# Mutating an antibody Fv against a bacterial DUF1353 domain-containing protein

Target sequence: MEIRRPILKPYDKDKFELVGEYRHKEIIVPTGYKTNGANVPRIFWSIFPPNSPEYLSATLVHDWLCEQREFQKADEILREMMSELGCSKLKVWIFYTACRIYHKFRYGA

Starting Fv (heavy H: and light L:, each numbered sequentially; target residues are unprefixed): VH: QVQLVQSGAEVKKPGSSVKVSCKASGYTFTASFIHWVRQAPGQGLEWIGYIYTKDDSTEYNQKFKDKATITADESTNTAYMELSSLRSEDTAVYYCAREGSRGTYWGQGTLVTVSS VL: DIQMTQSPSTLSASVGDRVTITCSASSSIEEIHWYQQKPGKAPKLLIYTTDRLQSGVPARFSGSGSGTEFTLTISSLQPDDFATYYCHQSFFKPLTFGQGTKVEVK

Structure prediction before any mutation:
Amino acid sequence: MEIRRPILKPYDKDKFELVGEYRHKEIIVPTGYKTNGANVPRIFWSIFPPNSPEYLSATLVHDWLCEQREFQKADEILREMMSELGCSKLKVWIFYTACRIYHKFRYGA
Amino acid sequence: QVQLVQSGAEVKKPGSSVKVSCKASGYTFTASFIHWVRQAPGQGLEWIGYIYTKDDSTEYNQKFKDKATITADESTNTAYMELSSLRSEDTAVYYCAREGSRGTYWGQGTLVTVSS
Amino acid sequence: DIQMTQSPSTLSASVGDRVTITCSASSSIEEIHWYQQKPGKAPKLLIYTTDRLQSGVPARFSGSGSGTEFTLTISSLQPDDFATYYCHQSFFKPLTFGQGTKVEVK
Repeated sequence: MEIRRPILKPYDKDKFELVGEYRHKEIIVPTGYKTNGANVPRIFWSIFPPNSPEYLSATLVHDWLCEQREFQKADEILREMMSELGCSKLKVWIFYTACRIYHKFRYGA
Repeated sequence: QVQLVQSGAEVKKPGSSVKVSCKASGYTFTASFIHWVRQAPGQGLEWIGYIYTKDDSTEYNQKFKDKATITADESTNTAYMELSSLRSEDTAVYYCAREGSRGTYWGQGTLVTVSS
Repeated sequence: DIQMTQSPSTLSASVGDRVTITCSASSSIEEIHWYQQKPGKAPKLLIYTTDRLQSGVPARFSGSGSGTEFTLTISSLQPDDFATYYCHQSFFKPLTFGQGTKVEVK
């Protein structure tokens, strides 16, 4: 039930590499995956830093699923994980809605 | 119906090189971890390395860093592994395997035989 | 590097037997995976994250363990289960496999 924290090492400014494999339910993020949380639209970064420890587990899984082009699933899992991590309902709604709109316009997804 | 289809068996002389291909179908090849694993006759599995196809970054088992070169071509959904300076000890079945959110998928294997 | 050592290397068993295979890691590790391989075929994932069955894998397969000791159990061996089994860790690079356990007909 508890959302685990990923093991990340920095490899460049604001860029991280997953040291140990990270799993959320059936989703596996492979060892070696490089992430910076950049799949959240940049216009929200002033409000919600992409690398915040509060929701880092959620943005890691979201980034991976977006890289797999599973955009709707990625956005739904982001909402689920952020809620389970105890993020405010407003913050969860903003992240989910922004990602949903962006993915629909840019990728038709 | 994700499939990884590898190139056919090869018979090579010592000192030569071989390039094994691994073509993906049934999903987009972008942003995939493609691993290479070998299995010598009657032996276990050895991890060679991977490529992440989004940025072509690679990691190698130190044992194989001077033996294997892993590349990918997104336009053809194909990963490649080139083995150089072949020796008889390099005789093995070589597998590609894809890690993704839908699990791990393996190619059928490519037998590389090195004999004079 | 994480060395994975399986026991036994070869196991003779009959249909209906309970089969247990162990895997020891050279240092503590969070989780492992189990693969099945039949002659001339690629490995097939059976159990991921120590104890979770991959989709389509029969319930007679189970996994357990933590730290350095992990176990694959087949509760009632079936004809389809004669194969070689590998434990695998993908947590730390380099990725490693156990040397394998061949389960063969008695």

All structures and binding effects here are computed predictions, not laboratory measurements.

## L:F92V

Problem: What does shrinking L:F92 in CDR-L3 to valine do?

Solution: Predicted affinity is essentially unchanged, and the starting Fv remains the working design. Phenylalanine rests against target V19, while valine makes no lasting contact, suggesting the ring is dispensable.

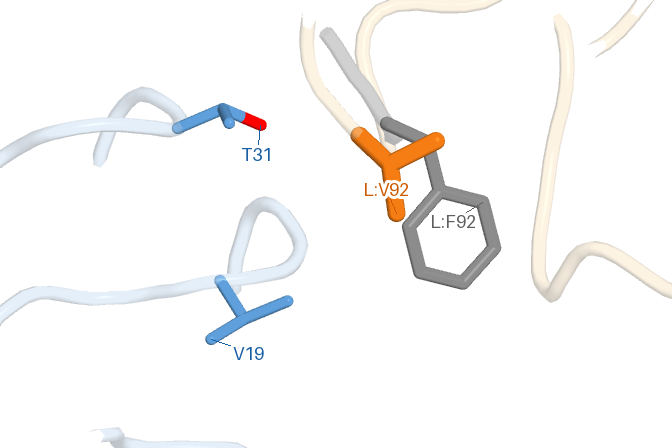
L:F92V near V19 and T31, with the old side chain gray, the new orange and target residues blue. Dashes in these pictures mark polar contacts in a single prediction; only those that persist from model to model count as bonds in the text.

## H:F33Y

Problem: Does a hydroxyl on H:F33 in CDR-H1 help?

Solution: The variant ranks worse and is dropped. Phenylalanine nestles against target P30, G32, Y33 and W64; with tyrosine, the complex cannot be placed reliably. This largely nonpolar patch may leave no room or partner for a hydroxyl.

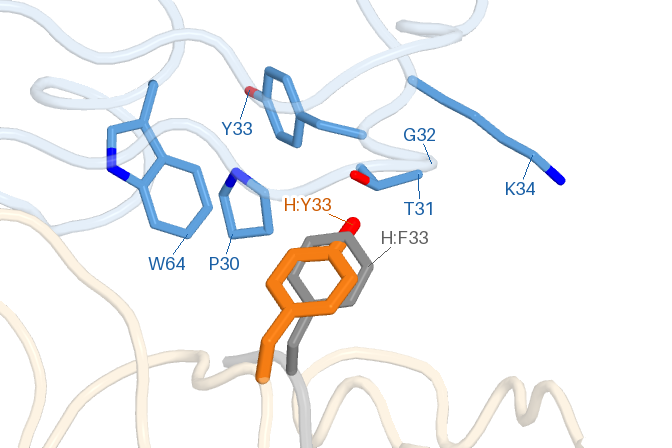
H:F33Y beside P30, G32, Y33 and W64.

## H:Y50R

Problem: How does arginine fare in place of H:Y50 in CDR-H2?

Solution: Predicted affinity decreases, so tyrosine stays. It only grazes target T31 and G32, yet the arginine variant has no dependable binding geometry. Such faint contacts do not explain the loss.

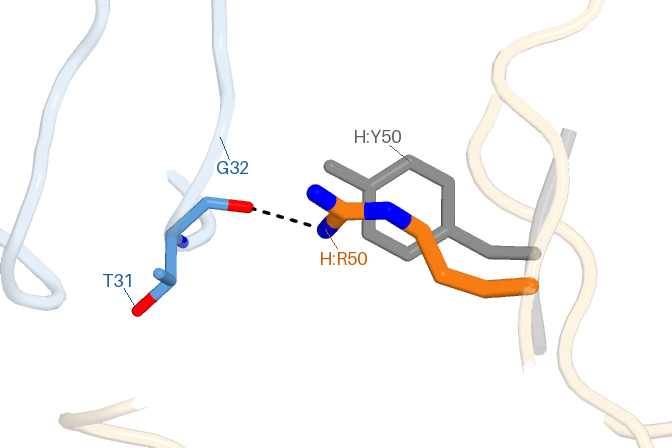
H:Y50R near T31 and G32.

## H:Y50L

Problem: What about uncharged leucine there?

Solution: It is predicted to bind worse and is discarded, again with an uncertain pose. Since charged and nonpolar replacements both lose, the tyrosine may support neighbouring binder loops.

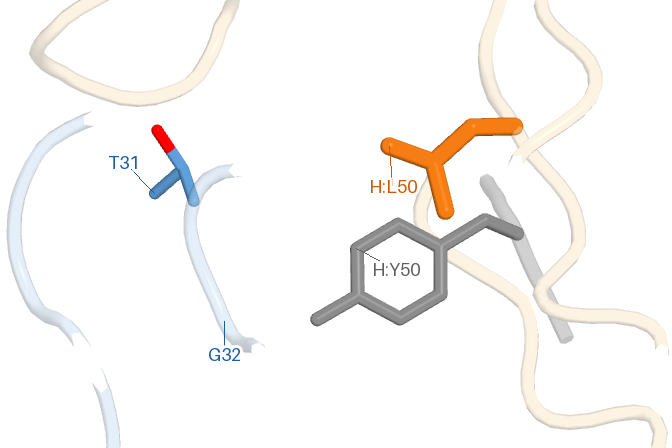
H:Y50L near T31 and G32.

## L:R52Y

Problem: What follows when L:R52 in CDR-L2 becomes tyrosine?

Solution: Predicted affinity increases, and this becomes the working design. Arginine sits near target R23, positive against positive; tyrosine instead lies against K25 and E26. Relieving that repulsion plausibly helps. Elsewhere, L:E30 gains a salt bridge to R4, and H:S101 switches its hydrogen bond from E70 to W64.

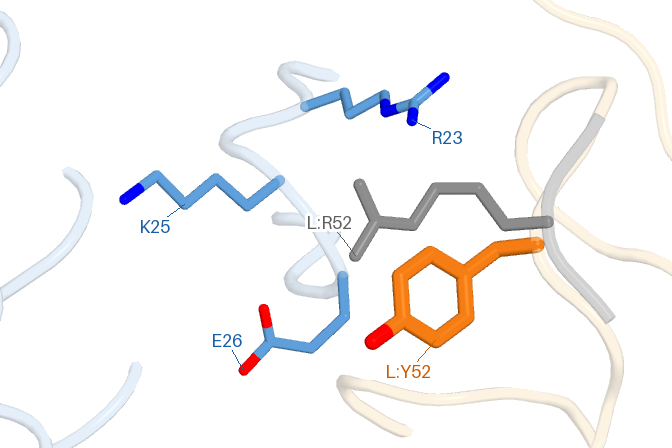
L:R52Y with R23, K25 and E26, the old binder overlaid on the new pose.

## H:S101G

Problem: What if H:S101 in CDR-H3 loses its side chain?

Solution: Predicted affinity is far lower, so serine stays. It hydrogen-bonds to target W64 and, backbone to backbone, to I28. The glycine variant has no trustworthy pose, perhaps because it lacks the hydroxyl and loosens the loop.

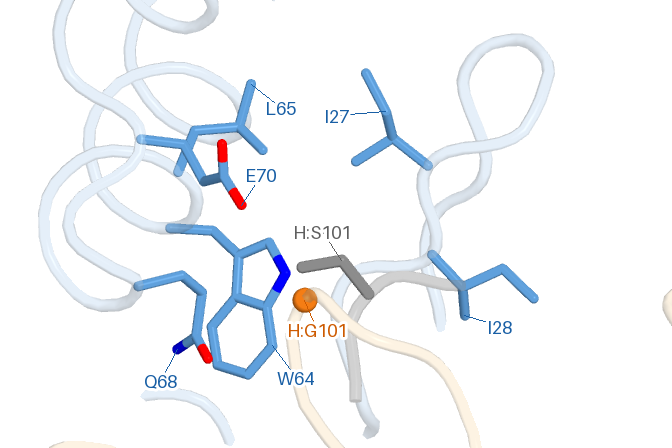
H:S101G near I28, W64, Q68 and E70.

## L:E31Y

Problem: How does tyrosine compare with L:E31 in CDR-L1?

Solution: The mutation is expected to enhance affinity and joins the working design. Glutamate forms salt bridges with target R4 and R23; tyrosine lies against E21 and R23 and hydrogen-bonds to E21. Broad ring contact may outweigh exposed charge pairs. H:Y52 also gains contacts with W64 and E67, while H:S101 moves its hydrogen bonds to Q68 and E70.

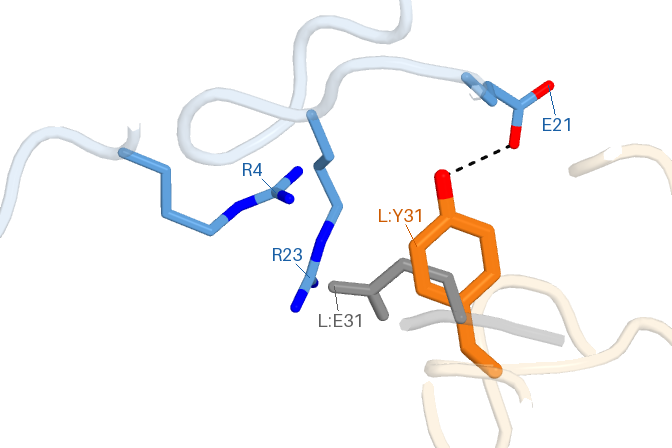
L:E31Y among R4, E21 and R23.

## L:F91W

Problem: What does a larger ring do at L:F91 in CDR-L3?

Solution: The variant ranks about the same and is not kept. Both rings cover target G20 and E21. Tryptophan also reaches I7 but loses backbone hydrogen bonds to E21 and T31, so the changes may cancel.

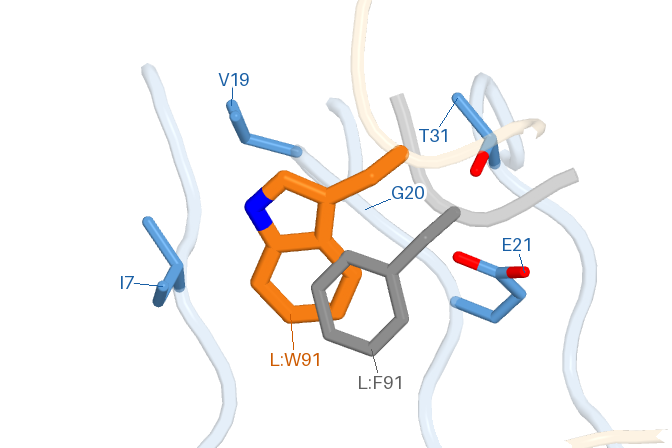
L:F91W against I7, G20, E21 and T31.

## H:S101T

Problem: What does threonine's extra methyl do at H:S101?

Solution: Predicted affinity decreases, and serine is retained. Threonine gives up the hydrogen bonds to target Q68 and E70, touching I27 and bonding to I28 and W64 instead. H:Y52 loses W64 and E67. Branching may fit poorly beside this helix.

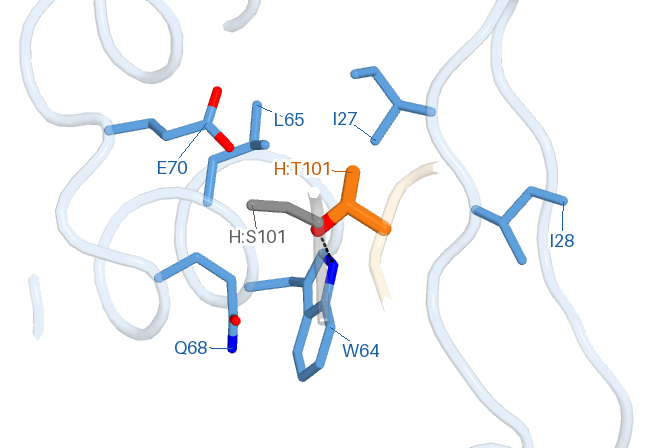
H:S101T among I27, I28, W64, Q68 and E70.

## L:F91K

Problem: How does lysine at L:F91, beside acidic target E21, perform?

Solution: It ranks far worse and is set aside. Lysine touches E21 and hydrogen-bonds to its backbone, but forms no salt bridge and leaves G20 uncovered. Given tryptophan's result, this target loop appears to prefer a flat ring.

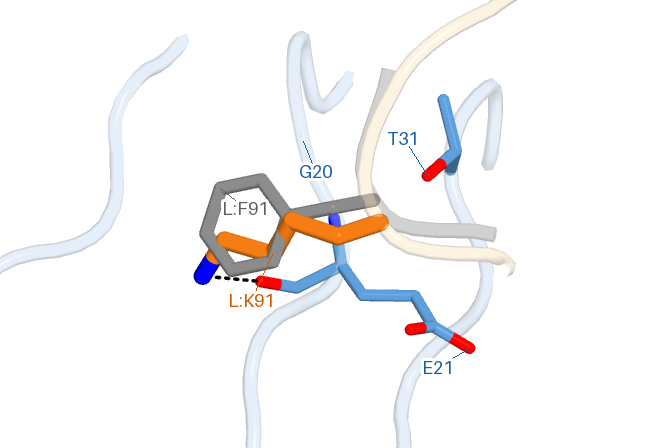
L:F91K near G20, E21 and T31.

## H:E99A

Problem: What happens when H:E99 in CDR-H3 becomes alanine?

Solution: The mutation is expected to reduce affinity and is dropped. Glutamate lies near like-charged target E21 but also leans on P30; alanine makes no persistent contact. The lost packing, or support for the loop, may matter more than the repulsion.

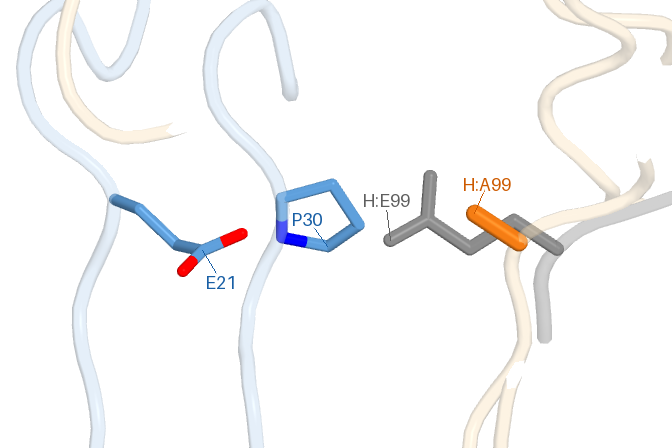
H:E99A near E21 and P30.

## H:A31N

Problem: What does asparagine do in place of H:A31 in CDR-H1?

Solution: Predicted affinity falls sharply, so alanine stays. Asparagine keeps the backbone hydrogen bond to target Q68 and adds one to E67's backbone. However, H:Y52 loses W64 and E67, and H:T30 loses R69, suggesting the larger residue displaces useful neighbours.

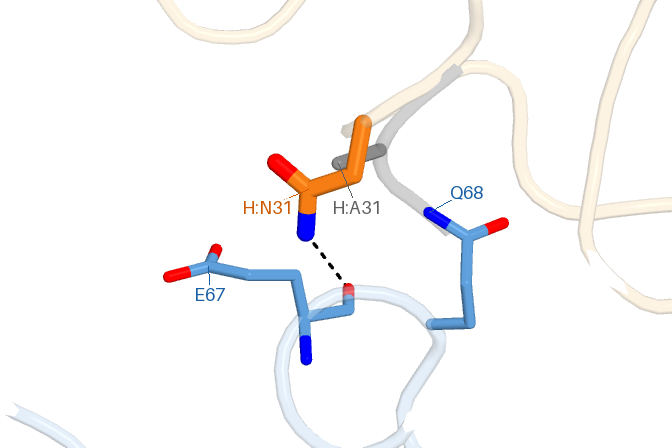
H:A31N beside E67 and Q68.

## H:G100N

Problem: How does asparagine fare at H:G100 in CDR-H3?

Solution: The variant ranks better and becomes the working design. Both residues only brush target W64 and Q68, so contacts do not explain the gain. Asparagine might steady the loop.

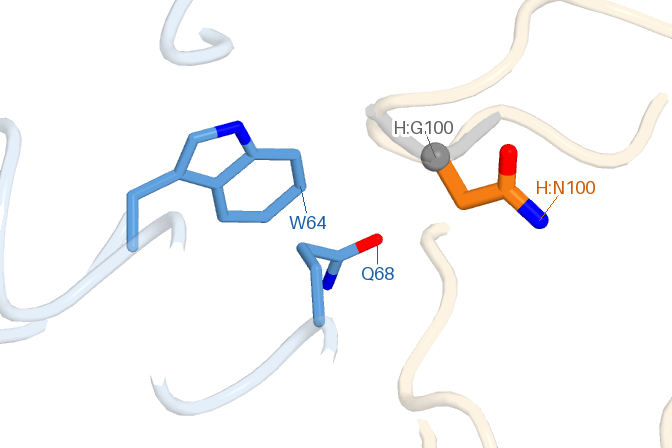
H:G100N near W64 and Q68.

## L:E30Y

Problem: What does tyrosine do at L:E30 in CDR-L1?

Solution: The variant is predicted to bind far worse and is discarded. Glutamate forms a salt bridge with target R4, whereas tyrosine meets P53. The pose shifts, and L:Y31 and L:F91 lose their hydrogen bonds to E21. The charge pair probably anchors the light chain.

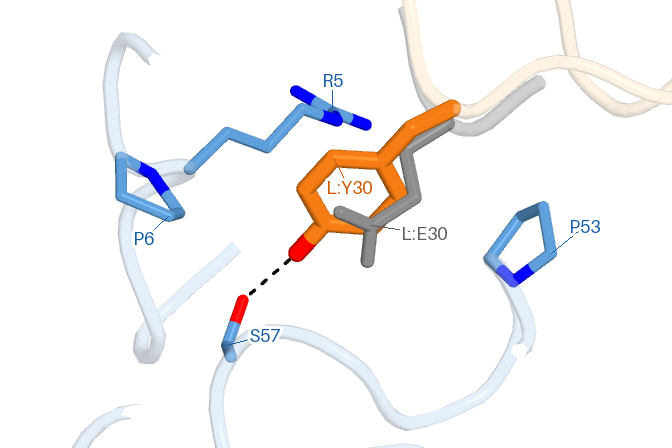
L:E30Y with R5, P6, P53 and S57, the old binder overlaid on the new pose.

## H:S101T alongside H:N100

Problem: How does H:S101T behave with asparagine next door?

Solution: Predicted affinity is lower, so serine remains. This time threonine preserves the contacts with target W64, Q68 and E70, though L:F91 loses its backbone bond to E21. Local contacts do not explain the drop, but both threonine variants suggest a preference for serine's shape.

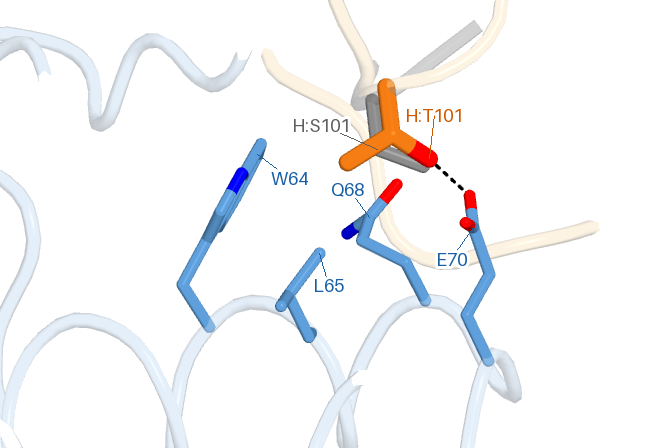
H:S101T beside W64, Q68 and E70.

## L:F91W alongside H:N100

Problem: What does L:F91W do in the present working design?

Solution: Predicted affinity holds steady, and phenylalanine stays. Tryptophan covers target G20 and E21 and again reaches I7, while L:Y31 loses its hydrogen bond to E21. The extra bulk seems only to trade contacts.

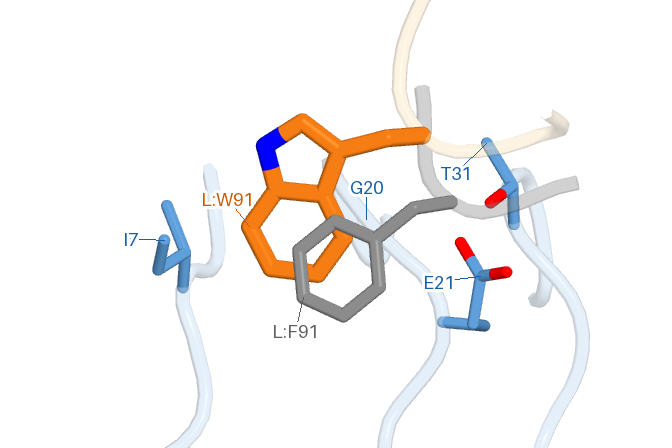
L:F91W against I7, G20 and E21.

## L:F92E

Problem: What if L:F92 becomes glutamate?

Solution: The variant ranks worse and is not adopted. Contact with target V19 and G20 disappears, and L:Y31 and L:F91 lose hydrogen bonds to E21. Valine also lost V19 without penalty, so the likelier cause is negative charge near acidic E17 and E21.

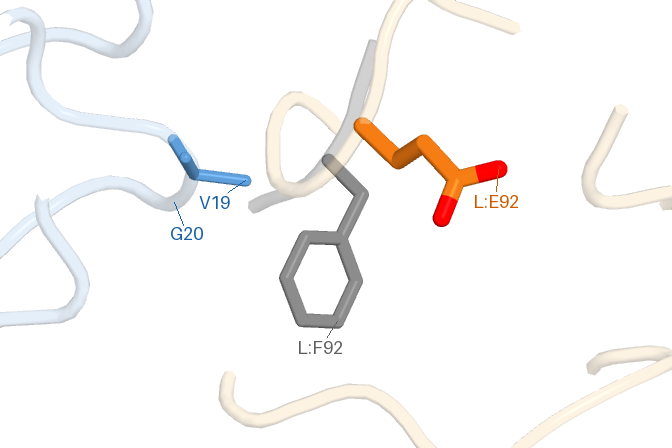
L:F92E near V19 and G20.

## What the target wants

The best design carries L:R52Y, L:E31Y and H:G100N. It ranks far better than the start, with a moderately confident predicted interface.

Final sequence: VH: QVQLVQSGAEVKKPGSSVKVSCKASGYTFTASFIHWVRQAPGQGLEWIGYIYTKDDSTEYNQKFKDKATITADESTNTAYMELSSLRSEDTAVYYCARENSRGTYWGQGTLVTVSS VL: DIQMTQSPSTLSASVGDRVTITCSASSSIEYIHWYQQKPGKAPKLLIYTTDYLQSGVPARFSGSGSGTEFTLTISSLQPDDFATYYCHQSFFKPLTFGQGTKVEVK

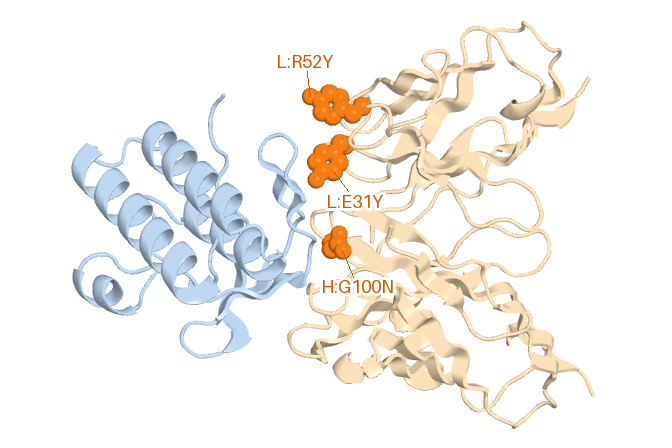
The final complex, with the target pale blue, the binder pale orange and mutated side chains as orange spheres.

On the heavy chain, the predictions favor phenylalanine at H:33 against target P30, G32, Y33 and W64, with H:Y52 alongside. Near the helix bearing Q68, they favor small residues: alanine at H:31 and serine at H:101. H:Y50, H:E99 and H:N100 are preferred despite modest contacts.

On the light chain, they favor glutamate at L:30 for target R4, tyrosine at L:31 across E21 and R23, and an aromatic ring at L:91 over G20 and E21. L:K93 pairs with E17. Tyrosine is preferred at L:52, although its direct contacts do not persist in the final model.

The predictions argue against arginine at L:52, lysine at L:91, glutamate at L:92, a hydroxyl on H:F33, and added bulk at H:31 or H:101, even where it brings a new hydrogen bond.